Interviewer: What is the target?

Designer: It is CsgE from Alcanivorax, a component of the machinery that exports and assembles curli fibres.

Interviewer: And the site?

Designer: A helical face and its neighbouring loops, met mainly by the first and fourth helices of a 93-residue minibinder. Every structure and binding verdict here is computed, not measured.

Interviewer: The target reads: MWRAPRTALCITALFCLPPPATAQNEMDMGLVVDQTISPVGKRFYQQFSSERHYLFPDTPFTVAIYEQPSARSGSIITIKAFDTPLKRFVLSFAYHWDDDRVQALVRAVEIEVRRLKLNSLLVNNPDLAKDGY

The starting binder reads: SVTLEQVKQIGNMHASRFKYNTKNMPPEERKKYDDFRKVLKGIRKLDDNAGDLKAQVEKRIKKLEELLKKGDYSEKDKRLINWLIRLLRRLIQ

The first step combines M13I, H14N and N21K in the binder. Is binding enhanced?

Designer: Yes, enhanced, the prediction says. In helix 1, Ile13 keeps methionine's packing on the target's Tyr45, Gln46 and Ser49 and adds Ser50. Asn14 gives up Ser50 but still hydrogen-bonds to the target's His53, while Lys21 gains a salt bridge to its Asp99. The swaps share the credit, and all carry forward into the best design so far.

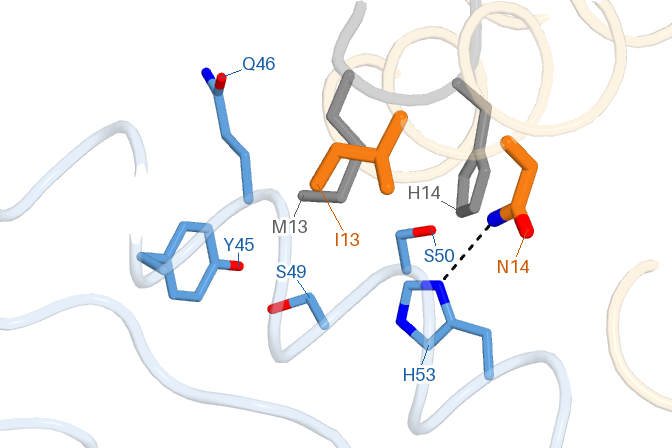
M13I and H14N beside the target's Tyr45, Gln46, Ser49, Ser50 and His53, with old side chains gray, new ones orange and target residues blue. Only one of the repeated predictions is pictured each time, with dashes for its possible hydrogen bonds; the text counts only contacts that most of the models share.

Interviewer: What do K21R and L80A do to affinity?

Designer: They lower predicted affinity sharply, and no reliable complex emerges. Arginine keeps the charge that paired with the target's Asp99, but alanine removes most of the helix 4 leucine resting on its His53. Lost packing is a plausible cause, though neither swap is isolated.

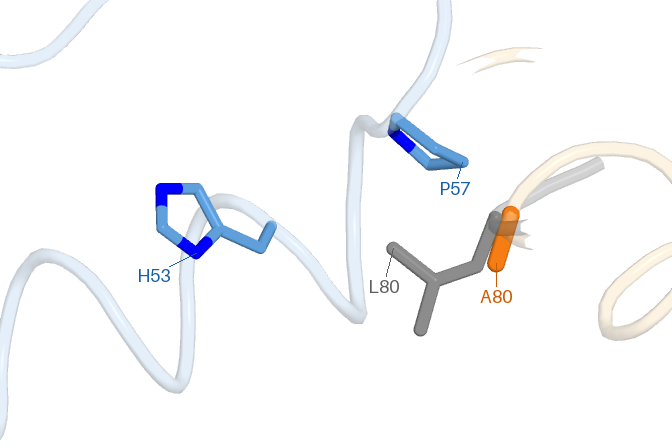
L80A, overlaid on the earlier pose, near the target's His53 and Pro57.

Interviewer: Would Q9Y with R90L be a stronger or a weaker candidate?

Designer: Much weaker, by prediction. The binder's Gln9 lay against the target's Tyr45, and its Arg90 against Met29. Both flexible, polar side chains become more hydrophobic, but with the placement now uncertain, I can't say which matters.

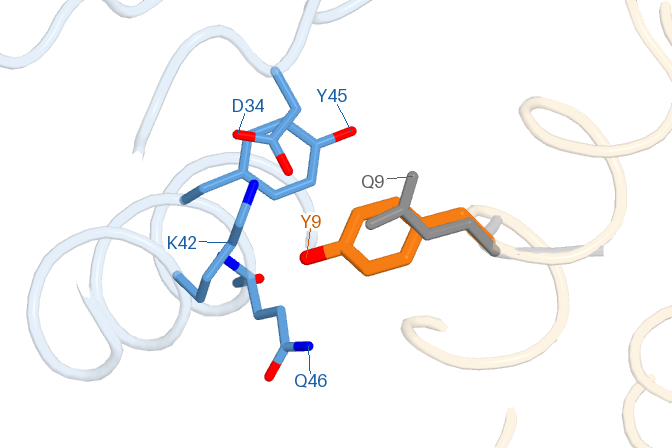
Q9Y, overlaid on the earlier pose, with the target's Asp34, Lys42, Tyr45 and Gln46.

Interviewer: Good or bad for binding: W83R, L87F and R90V?

Designer: Very bad, as modelled, with no trustworthy pose. All three helix 4 residues touched the target's Met29, and Trp83 also met His53 and Pro57, hydrogen-bonding to the proline's backbone. Trading that broad ring for a charge while reshaping its neighbours probably spoils the fit.

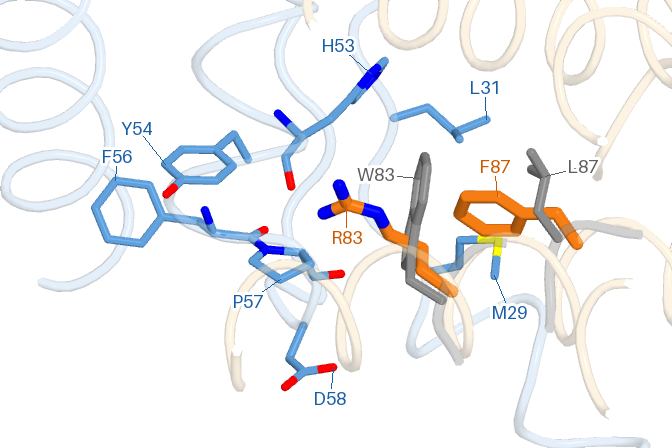
W83R and L87F, overlaid on the earlier pose, near the target's Met29, Leu31, His53 and Pro57.

Interviewer: Is the binder worse after Q6E, R79S and Q93M than the best design so far?

Designer: Yes, it is predicted to bind far worse, and its position is unresolved. Its Gln6 only grazed the target's Leu31, and Gln93 had no lasting partner. Arg79 had a salt bridge to the target's Asp58, which serine cannot make, so that swap is a suspect.

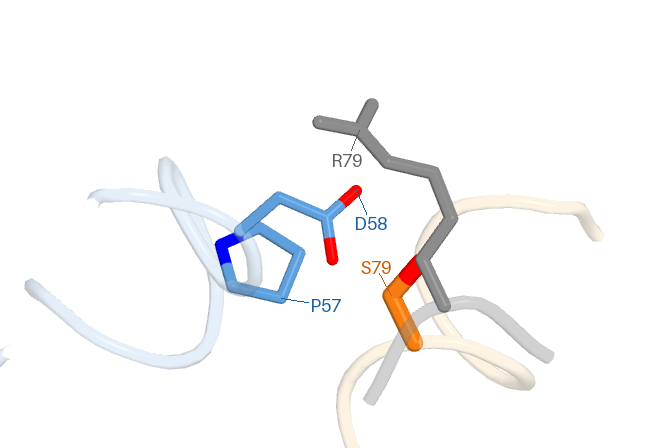
R79S beside the target's Pro57 and Asp58.

Interviewer: Could you tell me whether V2T, Q9M and R17L make it a weaker binder?

Designer: Yes, far weaker in the prediction, and it docks differently. Arg17 had a hydrogen bond to the target's Ser50, a salt bridge to Glu51 and packing on Tyr54, whereas leucine just skims Ile111 and Arg115. The binder's residue 9 moves from the target's Tyr45 to Phe61, Lys117 and Leu121. Losing the polar anchor may contribute to that relocation.

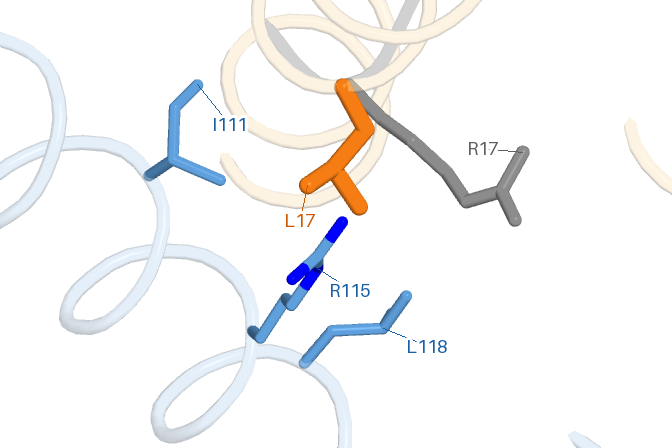
R17L, with the old binder overlaid on the new pose, near the target's Ile111, Arg115 and Leu118.

Interviewer: Is binding enhanced by I13L, R79H and L80Y?

Designer: No, the computed binding is greatly diminished, without a dependable pose. Leucine branches differently from the isoleucine that sat on the target's Tyr45, Gln46, Ser49 and Ser50. Histidine is a poor salt-bridge partner for the target's Asp58, and tyrosine adds bulk by its His53. Any of these could be responsible.

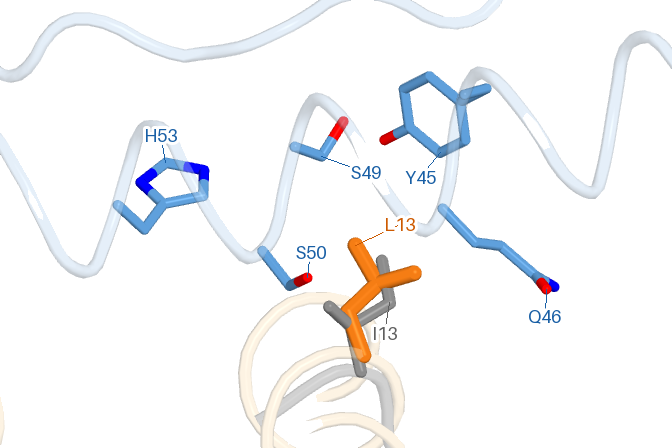
I13L beside the target's Tyr45, Gln46, Ser49, Ser50 and His53.

Interviewer: What do K21E and L80E do to affinity?

Designer: Expected affinity drops steeply, and the binder finds no clear seat. One glutamate reverses the charge facing the target's Asp99, and the other puts an acid where leucine packed on its His53. Repulsion and the cost of burying a charge are both possible explanations.

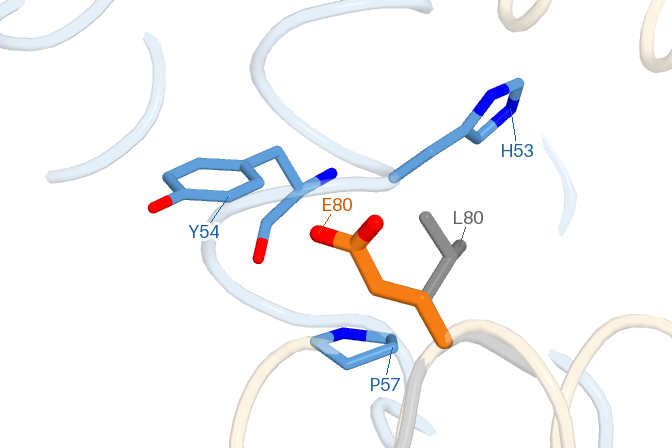
L80E, overlaid on the earlier pose, near the target's His53, Tyr54 and Pro57.

Interviewer: Would R90N be a stronger or a weaker candidate?

Designer: Stronger, the prediction suggests, so it carries forward. Arginine packed on the target's Met29, while the shorter asparagine only brushes it. The binder's Val2 now settles on the target's Met29 and Leu31, and its Arg79 on Pro57. Its Lys21 salt bridge and the Trp83 hydrogen bond to the Pro57 backbone disappear. Perhaps less bulk here lets the rest sit better.

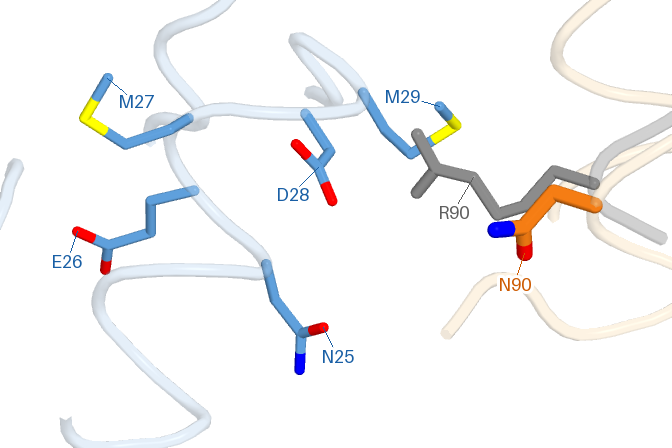
R90N beside the target's loop from Asn25 to Met29.

Interviewer: Good or bad for binding: I10P, N14D and N90R?

Designer: Very bad, computationally, and the pose shifts. Ile10 packed on the target's His53, but Pro10 hardly reaches Tyr45. The binder's residue 14 moves its hydrogen bond from His53 to the target's Gln46. Arg90 gains a salt bridge to the target's Asp28 and a backbone hydrogen bond at Met27, which evidently don't compensate. Proline may distort helix 1, though it isn't tested alone.

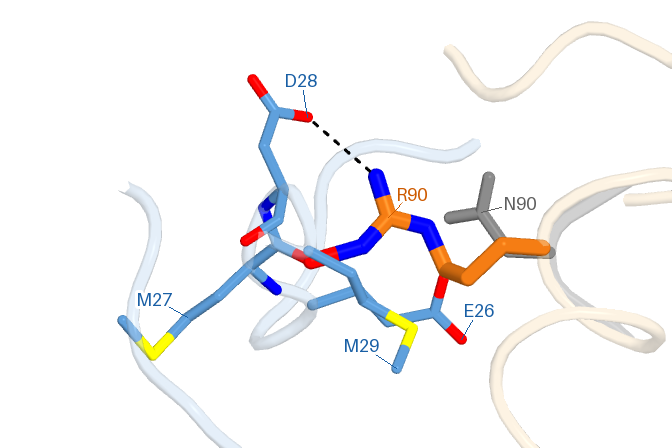
N90R, with the old binder overlaid on the new pose, beside the target's Glu26, Met27, Asp28 and Met29.

Interviewer: Is the binder worse after R17W than the best design so far?

Designer: Yes, far worse by prediction, with no convincing arrangement. Arg17 hydrogen-bonded to the side chain and backbone of the target's Ser50, paired with Glu51 and lay on Tyr54. A rigid, neutral tryptophan presumably cannot reproduce that network.

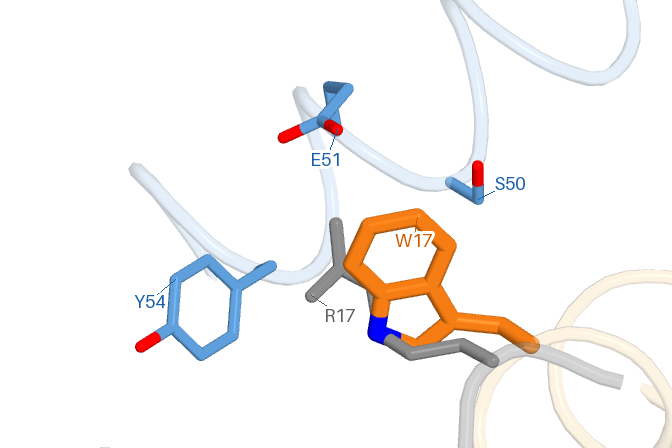
R17W beside the target's Ser50, Glu51 and Tyr54.

Interviewer: I wonder whether L87A makes it a weaker binder.

Designer: Yes, a much weaker one in the model, which can no longer place it with confidence. Leu87 packed against the target's Met29. Alanine is probably too short to cover that hydrophobic side chain.

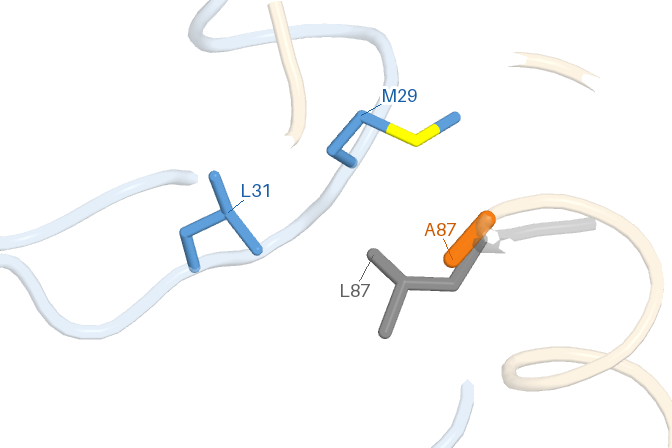
L87A, overlaid on the earlier pose, near the target's Met29 and Leu31.

Interviewer: Is binding enhanced by S1D and I13F?

Designer: No, predicted binding is heavily diminished and the docking is uncertain. Ser1, at the binder's tip, scarcely met the target's Asn25, whereas Ile13 fitted against Gln46, Ser49 and Ser50. A phenyl ring may be too large there, but the added acid could also contribute.

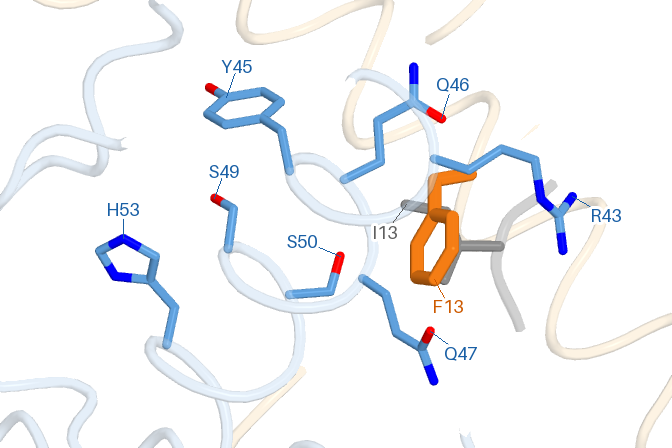
I13F among the target's Tyr45, Gln46, Ser49, Ser50 and His53.

Interviewer: What does R86A do to affinity?

Designer: It lowers computed affinity a great deal. Arg86 only skirted the target's Pro57 and Asp58, and alanine just grazes Met29. Elsewhere the binder's Val2 loses the target's Leu31, Ile13 loses Gln46, and Arg17 loses the Ser50 backbone. Arginine's own contacts don't explain so large a drop, but its charge may help orient the binder.

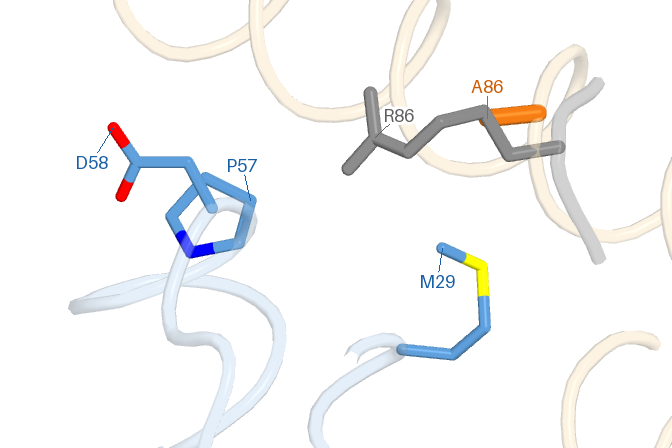
R86A near the target's Met29, Pro57 and Asp58.

Interviewer: Would K76N be a stronger or a weaker candidate?

Designer: Neither; it is predicted to be about equivalent. In helix 4, lysine packed on the target's Tyr54, while asparagine hydrogen-bonds to that residue's backbone and touches Pro57. That looks like an even trade, and Lys76 stays.

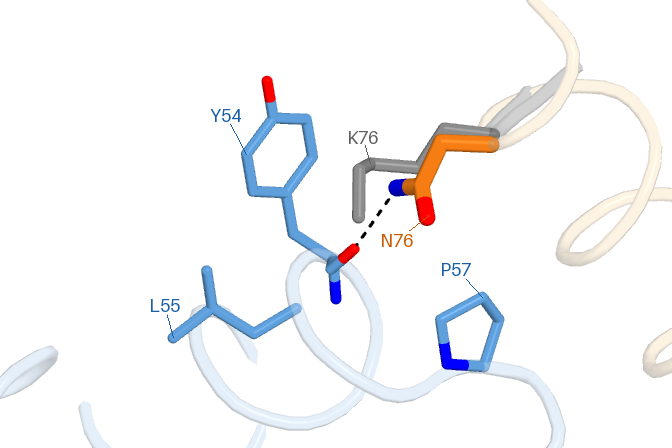
K76N beside the target's Tyr54, Leu55 and Pro57.

Interviewer: Good or bad for binding: I13V?

Designer: Bad, according to the prediction. Valine, a carbon smaller, keeps the target's Gln46 and Ser50 but loses Ser49. The binder's Arg17 also trades its hydrogen bonds to Ser50 for simple packing. Isoleucine's extra reach seems to help seat helix 1.

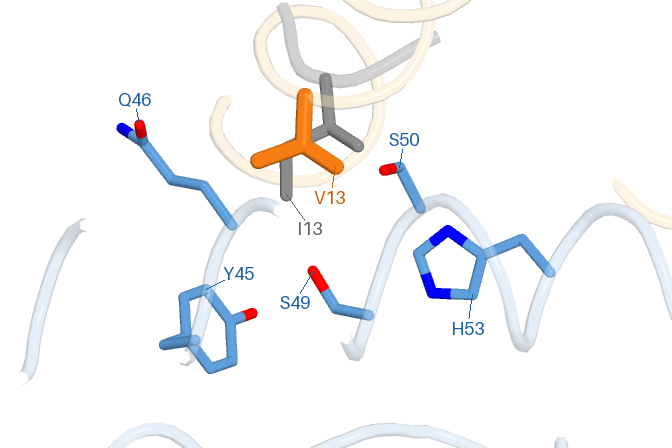
I13V beside the target's Tyr45, Gln46, Ser49, Ser50 and His53.

Interviewer: Is the binder worse after W83F than the best design so far?

Designer: Yes, it is expected to bind far worse, and no credible pose remains. Trp83 packed on the target's His53 and hydrogen-bonded to the Met29 backbone. Phenylalanine is still aromatic but smaller and lacks the ring NH, so size, hydrogen bonding or both probably matter.

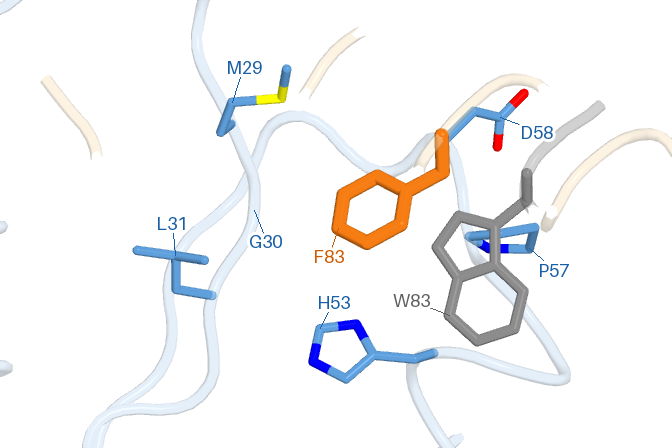
W83F near the target's Met29, Leu31, His53 and Pro57.

Interviewer: Might Q9L with R17K make it a weaker binder?

Designer: Yes, far weaker as modelled, with the placement left in doubt. Leucine removes a polar amide beside the target's Tyr45. Lysine keeps the charge for the target's Glu51 but lacks the flat, forked tip with which arginine also held Ser50. Charge alone may not suffice, although the two swaps can't be separated.

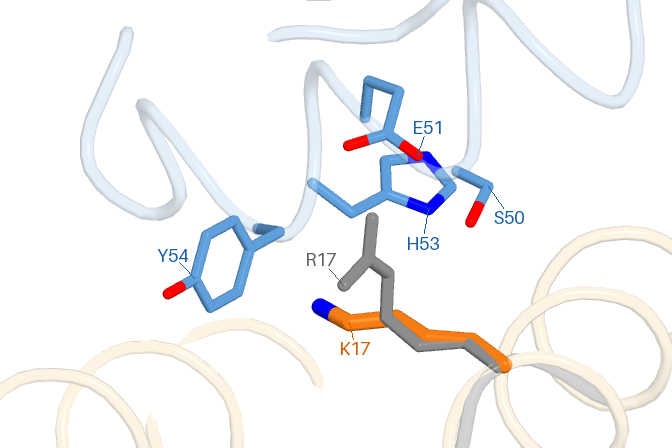
R17K, overlaid on the earlier pose, with the target's Ser50, Glu51, His53 and Tyr54.

Interviewer: Is binding enhanced by R37V and R79K?

Designer: Yes, predicted binding is enhanced, and both are kept. Residue 37, in the binder's helix 2, has no steady target contact before or after. Lys79 preserves arginine's packing on the target's Pro57 and Asp58 and its salt bridge to Asp58. The contacts don't explain the gain, and neither swap can claim it alone.

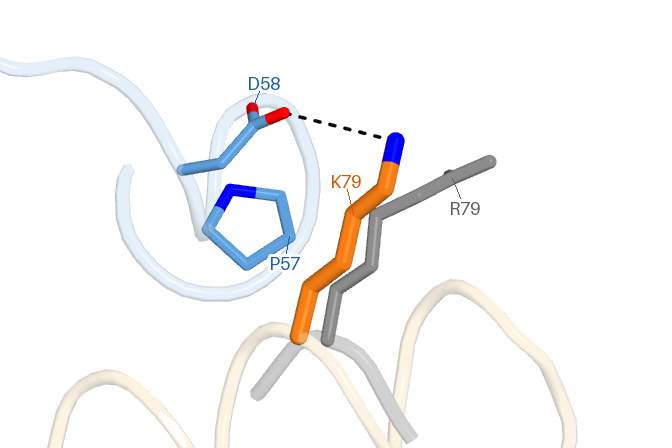
R79K beside the target's Pro57 and Asp58.

Interviewer: Which design comes out best overall?

Designer: That one, carrying M13I, H14N, N21K, R37V, R79K and R90N. It is predicted to bind far better than the start, with a confidently modelled interface.

Its sequence is: SVTLEQVKQIGNINASRFKYKTKNMPPEERKKYDDFVKVLKGIRKLDDNAGDLKAQVEKRIKKLEELLKKGDYSEKDKKLINWLIRLLRNLIQ

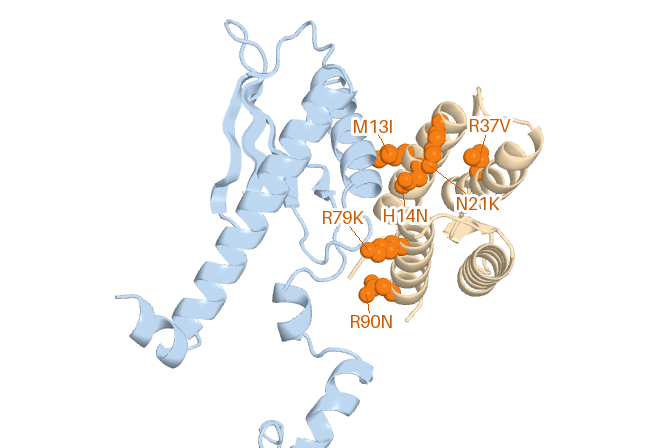
The final complex, with the target pale blue, the binder pale orange and side chains that differ from the start as orange spheres.

Interviewer: So what does this target want from a binder?

Designer: On the binder's helix 1, the predictions favor isoleucine at 13 against the target's Gln46, Ser49 and Ser50, and arginine at 17 spanning Ser50, Glu51 and Tyr54. The binder's Ile10 and Asn14 meet the target's His53, and its Gln9 packs on Tyr45 and hydrogen-bonds to Asp34.

On helix 4, they favor tryptophan at 83 between the target's Met29 and His53, and leucine at 87 on Met29, which the binder's Val2 also covers. Position 79 appears to suit a positive charge facing the target's Asp58, 90 does better with asparagine than arginine, and 76 accepts lysine or asparagine.

They argue against shrinking the binder's Ile13, Trp83 or Leu87, replacing Arg17, or removing Arg86, however slight its contacts look. Changing Gln9 or Leu80, or putting proline in helix 1, also looks risky, though that evidence comes only from combined swaps.